# Swapping side chains in an antibody against RQC P-site tRNA stabilizing factor

Our target is the RQC P-site tRNA stabilizing factor from Bacillota: MRLDKFLKTARIIKRRTVAKDFALSERIMVNGKIAKPSTLVKAGDIVKMKIGDRELVFEILAIKENIKTTEAKDLYRIID

We start from this antibody Fv, numbered sequentially along each chain: VH: EVQLVESGGGVVQPGGSLRLSCVASGFTVSSVFTNWVRQAPGKGLEWVAFVTSRGLVKYYAESVRGRFTISRDDSKNTVFLQMDSLRPEDTAIYYCAKEPDYDGDSGYGPYLDHWGQGTLVTVSS VL: QSALTQPASVSGSPGQSITISCTGTTSDIGKYNSISWYQQHPGKAPKAIIFDVSKRPSGISNRFSGSKFGNTASLTISGLQAEDEADYYCAAIIPRAPVLFGGGTKVTVL

Computed backbone of the complex, before any changes:
């Protein structure tokens, strides 16, 4: 799954177009490497990103499509 | 008041099966991640299994993978651990424990904030 | 496979301070701050006393403090009391291993 699609699917960012722009303008790291909106992600990947003044680190737990909003937080686990 | 109550422990022969229940009160199991942790007599804590708040993701310790199954029933506010092909080394007190509810502003990393009192599983001939 | 390393036992007299170490690797202790400590009295369930390296859950005495340096986390109990006699476990939540516990430390109050 593309990084921008994952951020939208997991409800970390509400819209895929915003998730794409965010990934281009913010330094998002996947497994310690700078990622692009098109970077493919999988379960077990570690994502590091800034939201405001805060750094968010999470593990991707699952890659799933067509999930409900109430299920979105199951797709990742915050580490830091 | 937040509470977790385990039940379903007992004495069983090797190769047998048991189903443990973890009944929650003061919170909903659908809002948190839930873990099973065991402790063999006189030993330390060992993580066993993990389920996400909606049940989409389940993880198991290597020592139990293929033998144990974690599940949930939201209508009963209960998490289960089905234990099949039991071995003497599975003898332990089994605890269920929850992670914090991360609704709203996140300032917390994950930890096990509430634990049940445990249920004893004894596997012997 | 890799348990976090704790001393088997630590002892102190009432009113003293003691420190329990929890040593791991960069990938479990050094890199992440999802480190917690649990107190367990005999015959009782574990209870969380520290999370995020150094934060205390509500209702936990400020006599309990946590820290980290390099690959070692530490729990300090100040003003040691008889009720502090218990087993103490460190834990880390790491990628691909939801919870990794230390071997536990028995605290004895002399």
């Amino acid at each position: 799954m593309r990084l921008d699609k994952f951020l939208k699917t997991a409800r970390i960012i509400k819209r895929r177009t915003v998730a794409k722009d965010f990934a281009l303008s913010e330094r998002i790291m996947v497994n310690g490497k700078i990622a692009k909106p098109s970077t493919l992600v999988k379960a077990g990947d570690i994502v590091k990103m800034k939201i405001g003044d805060r750094e968010l680190v999470f593990e991707i737990l699952a890659i799933k499509e067509n999930i409900k909003t109430t299920e979105a937080k199951d797709l990742y686990r915050i580490i830091d | 008041e937040v509470q977790l109550v385990e039940s379903g422990g007992g004495v069983v022969q090797p190769g047998g099966s048991l189903r443990l229940s973890c009944v929650a009160s003061g919170f909903t199991v659908s809002s948190v991640f839930t873990n099973w942790v065991r402790q063999a007599p006189g030993k330390g804590l060992e993580w066993v299994a993990f389920v996400t708040s909606r049940g989409l993701v389940k993880y198991y310790a290597e020592s139990v993978r293929g033998r144990f199954t974690i599940s949930r029933d939201d209508s009963k506010n209960t998490v289960f651990l089905q234990m099949d092909s039991l071995r003497p080394e599975d003898t332990a007190i089994y605890y269920c424990a929850k992670e914090p509810d991360y609704d709203g502003d996140s300032g917390y990393g994950p930890y096990l904030d509430h634990w049940g009192q445990g249920t004893l599983v004894t596997v012997s001939s | 496979q890799s348990a976090l390393t704790q001393p088997a036992s630590v002892s102190g007299s009432p009113g003293q301070s003691i420190t329990i170490s929890c040593t791991g690797t960069t990938s479990d202790i050094g890199k992440y701050n999802s480190i917690s400590w649990y107190q367990q009295h005999p015959g009782k369930a574990p209870k969380a006393i520290i999370f995020d390296v150094s934060k205390r859950p509500s209702g936990i005495s400020n006599r309990f403090s946590g820290s980290k340096f390099g690959n070692t986390a530490s729990l300090t109990i100040s003003g040691l009391q008889a009720e502090d006699e218990a087993d103490y476990y460190c834990a880390a939540i790491i990628p691909r291993a939801p919870v990794l516990f230390g071997g536990g430390t028995k605290v004895t109050v002399l």

All the structures and binding effects here are predicted by computation; none is measured.

## Step 1: heavy T52→H

For heavy T52→H, predicted binding is lower than for the starting design, our first reference. The swap replaces a small hydroxyl side chain in CDR-H2 with a ring. Neither version settles into a reliable pose, so contacts cannot explain the loss.

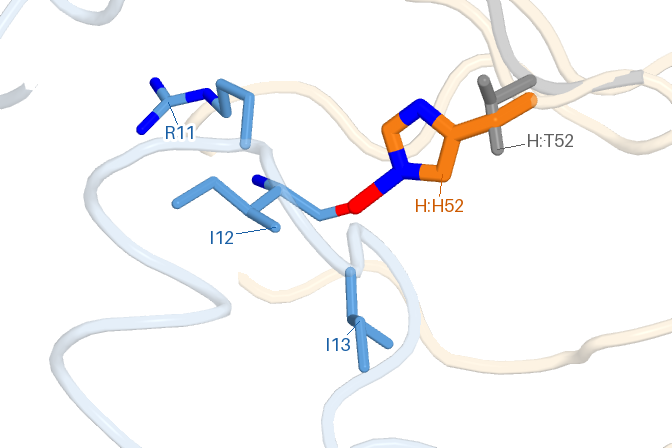
Heavy T52→H near target R11, I12 and I13, with the old binder overlaid on the new pose, the old side chain gray, the new one orange and target residues blue. Throughout, dashed lines are the polar contacts of just the one model drawn; the text follows the consensus of the predictions, so the two can differ.

## Step 2: heavy L56→H

Following heavy L56→H, the complex is predicted to be less stable. This CDR-H2 position trades a hydrophobic side chain for a more polar one, but we have no dependable picture of what either touches. We keep leucine.

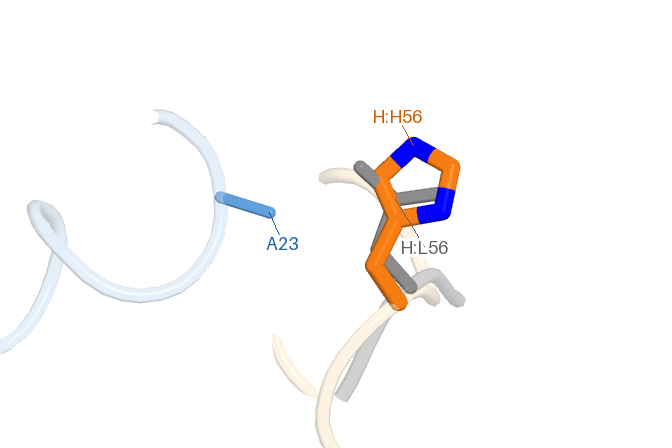
Heavy L56→H near target A23, with the old binder overlaid on the new pose.

## Step 3: heavy T52→R

Here is the binder carrying heavy T52→R, which underperforms the reference in modelled binding. Arginine, like histidine, is much larger than threonine. Space may be limited, though with the pose unresolved that is only a guess.

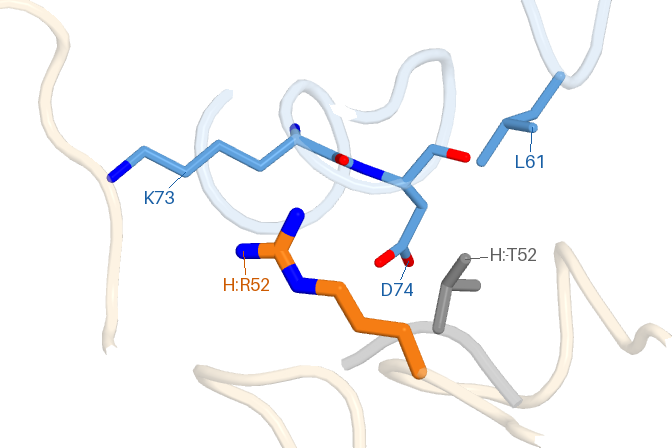
Heavy T52→R with target L61, K73 and D74.

## Step 4: heavy S53→T

Consider heavy S53→T, which leaves predicted binding about where it is. Threonine keeps the hydroxyl and adds a methyl group, a modest change that CDR-H2 seems to tolerate. The pose remains uncertain, and serine stays.

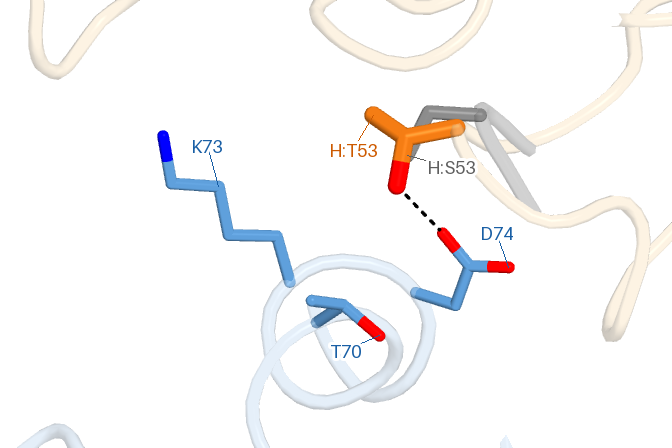
Heavy S53→T with target T70, K73 and D74.

## Step 5: heavy G107→D

For binding to the target, heavy G107→D is predicted to be detrimental. Aspartate adds a negative charge to CDR-H3 and restricts its backbone. Either could matter, and we have no trustworthy contacts to separate them.

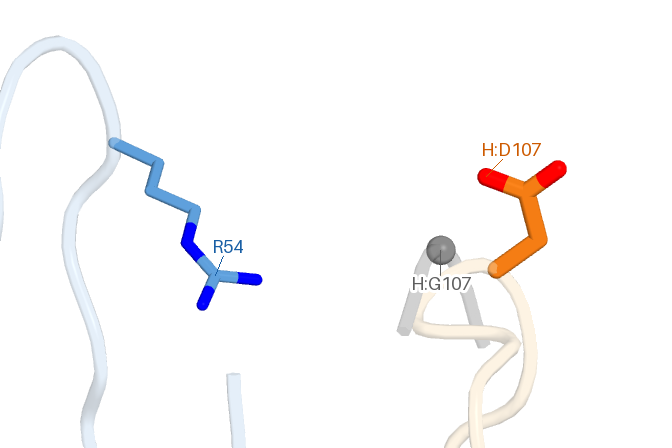
Heavy G107→D beside target R54.

## Step 6: heavy G55→K

When introduced into this binder, heavy G55→K impairs computed binding. Glycine permits turns that other residues make poorly, so lysine may strain CDR-H2. Neither design is placed well enough on the target to offer an explanation from contacts.

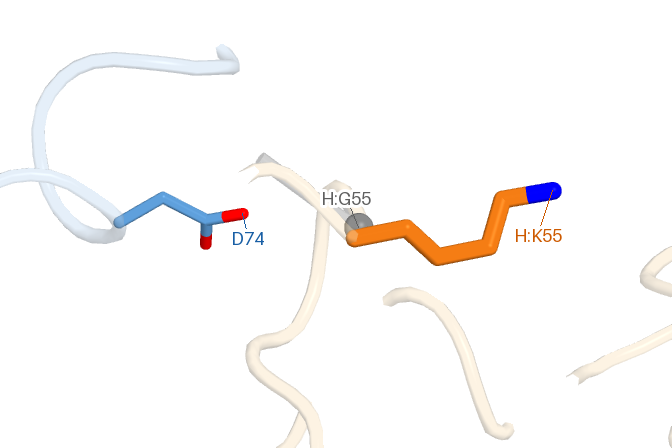
Heavy G55→K beside target D74.

## Step 7: heavy V57→L

For heavy V57→L, expected binding is lower. Both residues are hydrophobic, but leucine is longer and branches farther from the backbone. Shape may therefore matter at this CDR-H2 position, although the contacts are still undefined.

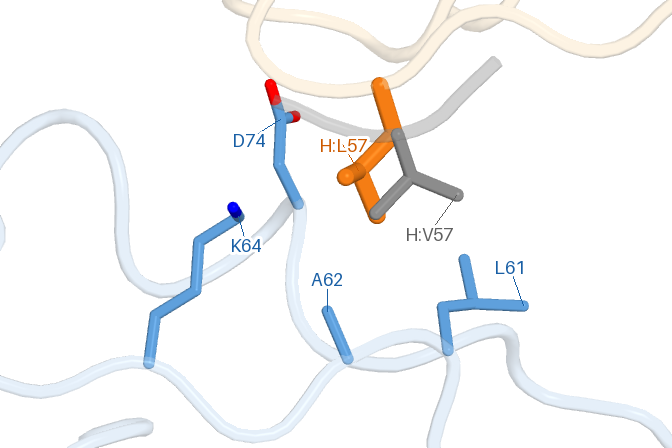
Heavy V57→L with target L61, A62, K64 and D74.

## Step 8: heavy T52→N

Following heavy T52→N, the modelled complex is less stable, again without a clear pose. Asparagine is polar and only a little larger than threonine. Since histidine and arginine also lose, the position may prefer threonine's particular branched shape and hydroxyl. The starting design is still our reference.

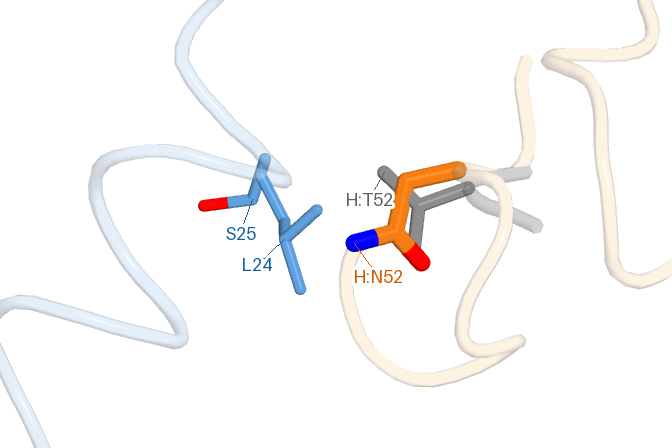
Heavy T52→N near target L24 and S25, with the old binder overlaid on the new pose.

## Step 9: light A97→N

Now take the binder carrying light A97→N, which outperforms the reference in predicted binding. We get a pose we can interpret, yet in it light N97 makes no consistent contact with the target. The benefit may be indirect, perhaps through the shape of CDR-L3. This design becomes the reference.

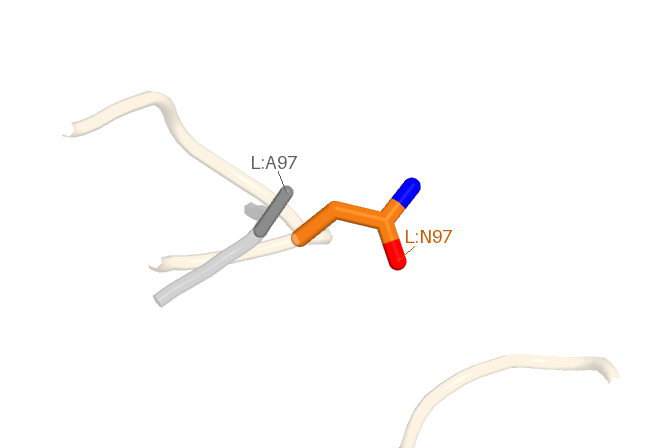
Light A97→N, with no target residue close enough to draw.

## Step 10: heavy R54→S

Consider heavy R54→S, which is expected to worsen binding greatly. In the reference, this CDR-H2 arginine lies against target E71 and D74, two acidic helix residues, and its backbone hydrogen-bonds to D74. With serine, the pose becomes uncertain again. A long, positive side chain plausibly suits this acidic patch, and we keep it.

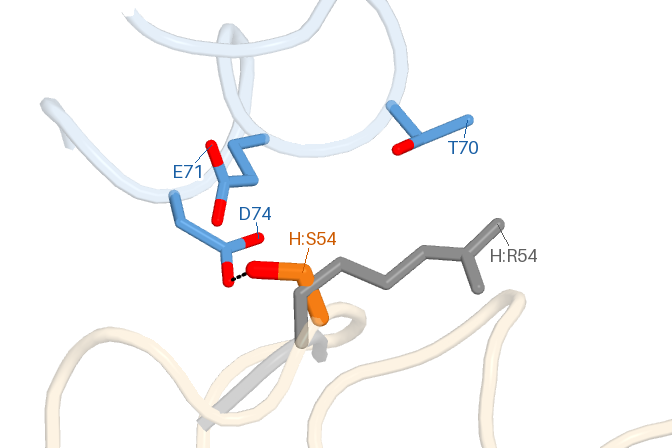
Heavy R54→S with target T70, E71 and D74.

## Step 11: light I93→P

For predicted binding, light I93→P is strongly beneficial. The isoleucine in CDR-L3 rests on target R77, whereas the proline only grazes target I79.

Other contacts shift as well. Heavy P110 and light P98 now pack against target R77, while light P98 loses its backbone hydrogen bond to that residue and light P95 leaves target I46. Proline restricts the backbone, so it may help by shaping the loop and letting both chains settle around target R77. We carry it forward with light N97.

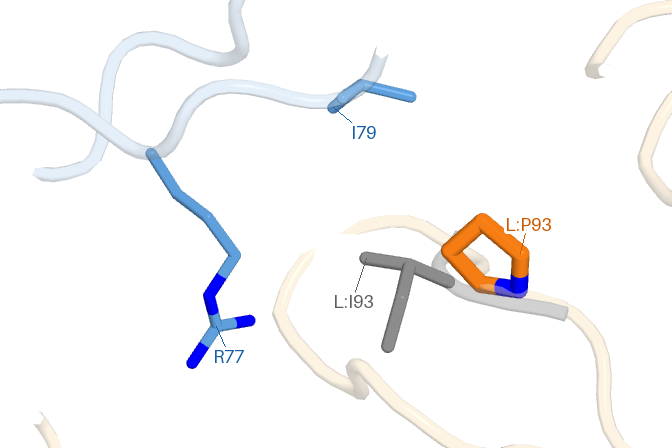
Light I93→P with target R77 and I79.

## Step 12: heavy G109→N

When introduced into this reference, heavy G109→N impairs predicted binding. The CDR-H3 glycine just brushes target I78 and I79. Asparagine packs against target I79 and D80 and hydrogen-bonds to the D80 backbone, but light S34 loses its hydrogen bond to the backbone of target I79. The added side chain may displace a better interaction than it supplies, and glycine stays.

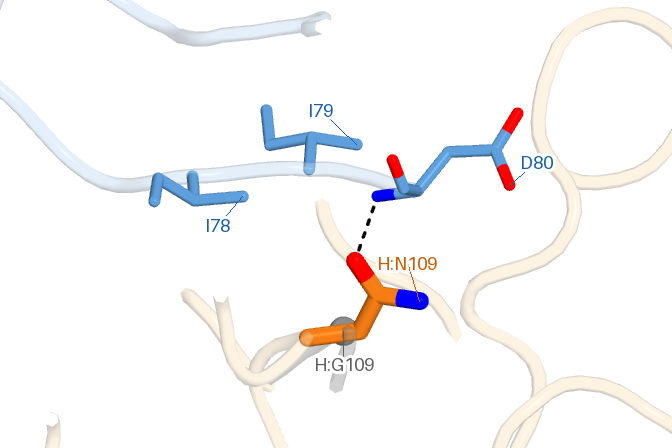
Heavy G109→N with target I78, I79 and D80.

## Step 13: light Y32→M

For light Y32→M, computed binding is far lower. The CDR-L1 tyrosine sits against target I79, a hydrophobic strand residue, and with methionine the binder no longer has a well-defined placement. A flexible chain is probably a poor substitute for the broad, rigid face of tyrosine.

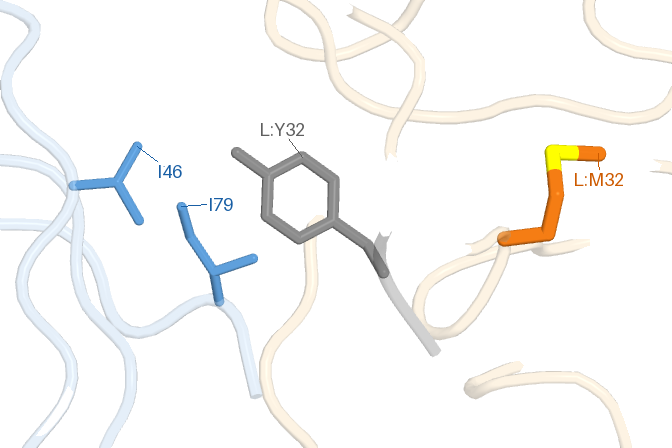
Light Y32→M near target I46 and I79, with the variant overlaid on the earlier pose.

## Step 14: light P98→E

Following light P98→E, the complex is predicted to be much less stable. This CDR-L3 proline packs against target R77. You might expect glutamate to pair with that arginine, but it finds no lasting contact on the target. The swap likely sacrifices both the ring's packing and its restraint on the loop.

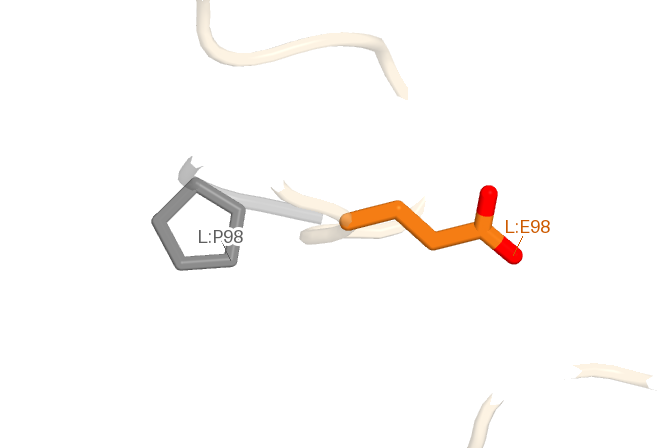
Light P98→E, with the old binder overlaid on the new pose and no target residue close enough to draw.

## Step 15: heavy P110→E

Here is the binder carrying heavy P110→E, which falls far behind the reference in modelled binding. The CDR-H3 proline contacts target R77 and I79, while the glutamate version has no reliable pose. A charge beside the hydrophobic isoleucine, a looser loop, or both could be responsible. The reference is unchanged.

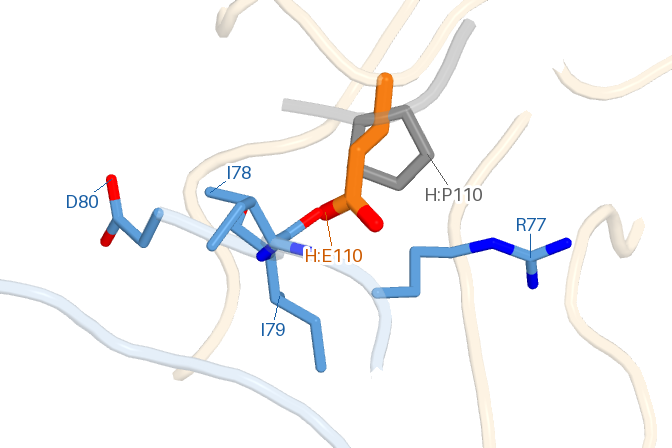
Heavy P110→E near target R77, I78, I79 and D80, with the variant overlaid on the earlier pose.

## Step 16: light Y32→F

Consider light Y32→F, which worsens predicted binding. Phenylalanine keeps the contact with target I79 and reaches target I46, and light S34 also gains packing on target I79. Across the interface, however, heavy F50 leaves target R77, heavy L56 leaves target K64, and heavy E99 loses its salt bridge to target R77.

Removing the hydroxyl may shift how the whole Fv sits. The loss is milder than with methionine, suggesting that both ring and hydroxyl contribute, and we keep tyrosine.

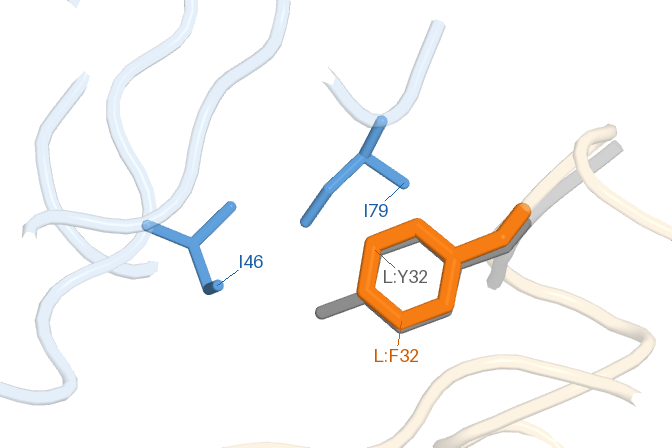
Light Y32→F with target I46 and I79.

## Step 17: heavy G104→I

For binding to the target, heavy G104→I is predicted to be beneficial. The CDR-H3 glycine offers only a backbone hydrogen bond to target R54. Isoleucine preserves that bond and nestles against target I12, L56, Y76 and I78. Covering this largely hydrophobic patch is the likely source of the gain.

Elsewhere, backbone hydrogen bonds form from heavy Y102 to target K73 and from light I94 to target R77, and light P95 returns to target I46. Heavy Y59 loses its hydrogen bond to the backbone of target L61, and target R77 loses both the packing of heavy P110 and the salt bridge from heavy E99. That bridge, then, seems dispensable. This design becomes the reference.

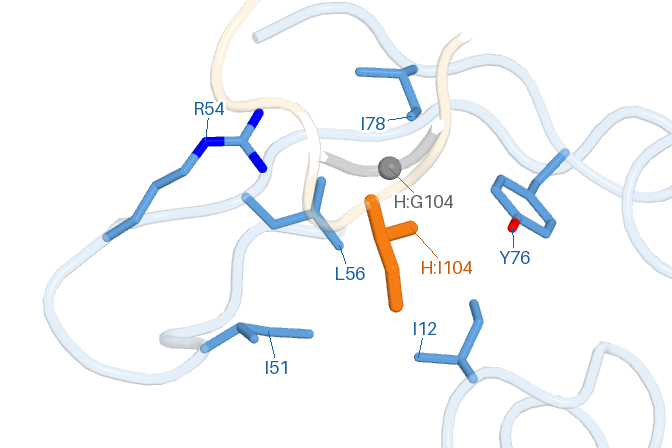
Heavy G104→I with target I12, I51, R54, L56, Y76 and I78.

## Step 18: heavy R54→S

When introduced into this reference, heavy R54→S impairs predicted binding, though less severely than in step 10. This time the pose holds. Serine retains the contact with target E71 and the backbone hydrogen bond to target D74, and it exchanges arginine's packing on D74 for a side-chain hydrogen bond.

That bond apparently cannot replace arginine's reach and charge. The swaps adopted since step 10 may cushion the loss, but arginine stays.

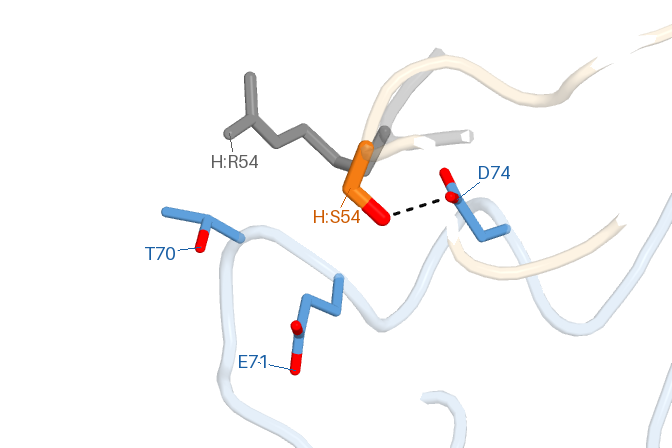
Heavy R54→S with target T70, E71 and D74.

## The design with light A97→N/light I93→P/heavy G104→I

Our best design is the one from step 17: VH: EVQLVESGGGVVQPGGSLRLSCVASGFTVSSVFTNWVRQAPGKGLEWVAFVTSRGLVKYYAESVRGRFTISRDDSKNTVFLQMDSLRPEDTAIYYCAKEPDYDIDSGYGPYLDHWGQGTLVTVSS VL: QSALTQPASVSGSPGQSITISCTGTTSDIGKYNSISWYQQHPGKAPKAIIFDVSKRPSGISNRFSGSKFGNTASLTISGLQAEDEADYYCAAPIPRNPVLFGGGTKVTVL

Its predicted binding is far better than that of the starting design, and confidence in its modelled interface is moderate.

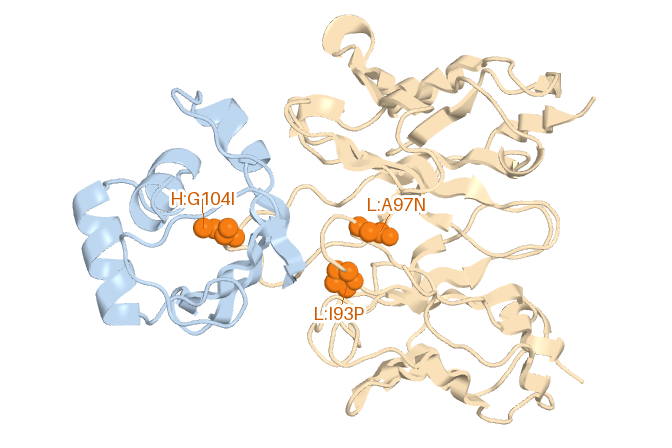
The whole final complex, with the target pale blue, the binder pale orange and the side chains that differ from the start as orange spheres.

## What this target wants from a binder

The predictions favor a hydrophobic side chain at heavy 104, where isoleucine covers target I12, L56, Y76 and I78 while its backbone bonds to target R54.

Along the target strand from R77 to D80, they favor ring packing and backbone hydrogen bonds. Light Y32 lies against target V57, I79 and D80, light P93 against target I79, and heavy Y102 and P110 against target I78. Light N33, S34 and I94 supply the hydrogen bonds. Light N97 and P98 are also preferred, perhaps for loop shape, since neither is among the final contacts.

At the acidic helix, they favor a long, positive arginine at heavy 54 over serine. Target D74 takes hydrogen bonds from the side chain of heavy T52 and the backbone of heavy S53 through L56. Nearby, heavy F50, V57 and Y59 give target L61 a hydrophobic surface to rest on. The early steps, despite their uncertain poses, support keeping heavy T52, G55, L56 and V57.

The predictions discourage putting glutamate in place of light P98 or heavy P110, even with a target arginine close by, and replacing light Y32 with methionine or phenylalanine. They also disfavor the charged or polar replacements tried at heavy G55, G107 and G109. The glycine swap they do reward gives a hydrophobic side chain a hydrophobic patch to cover.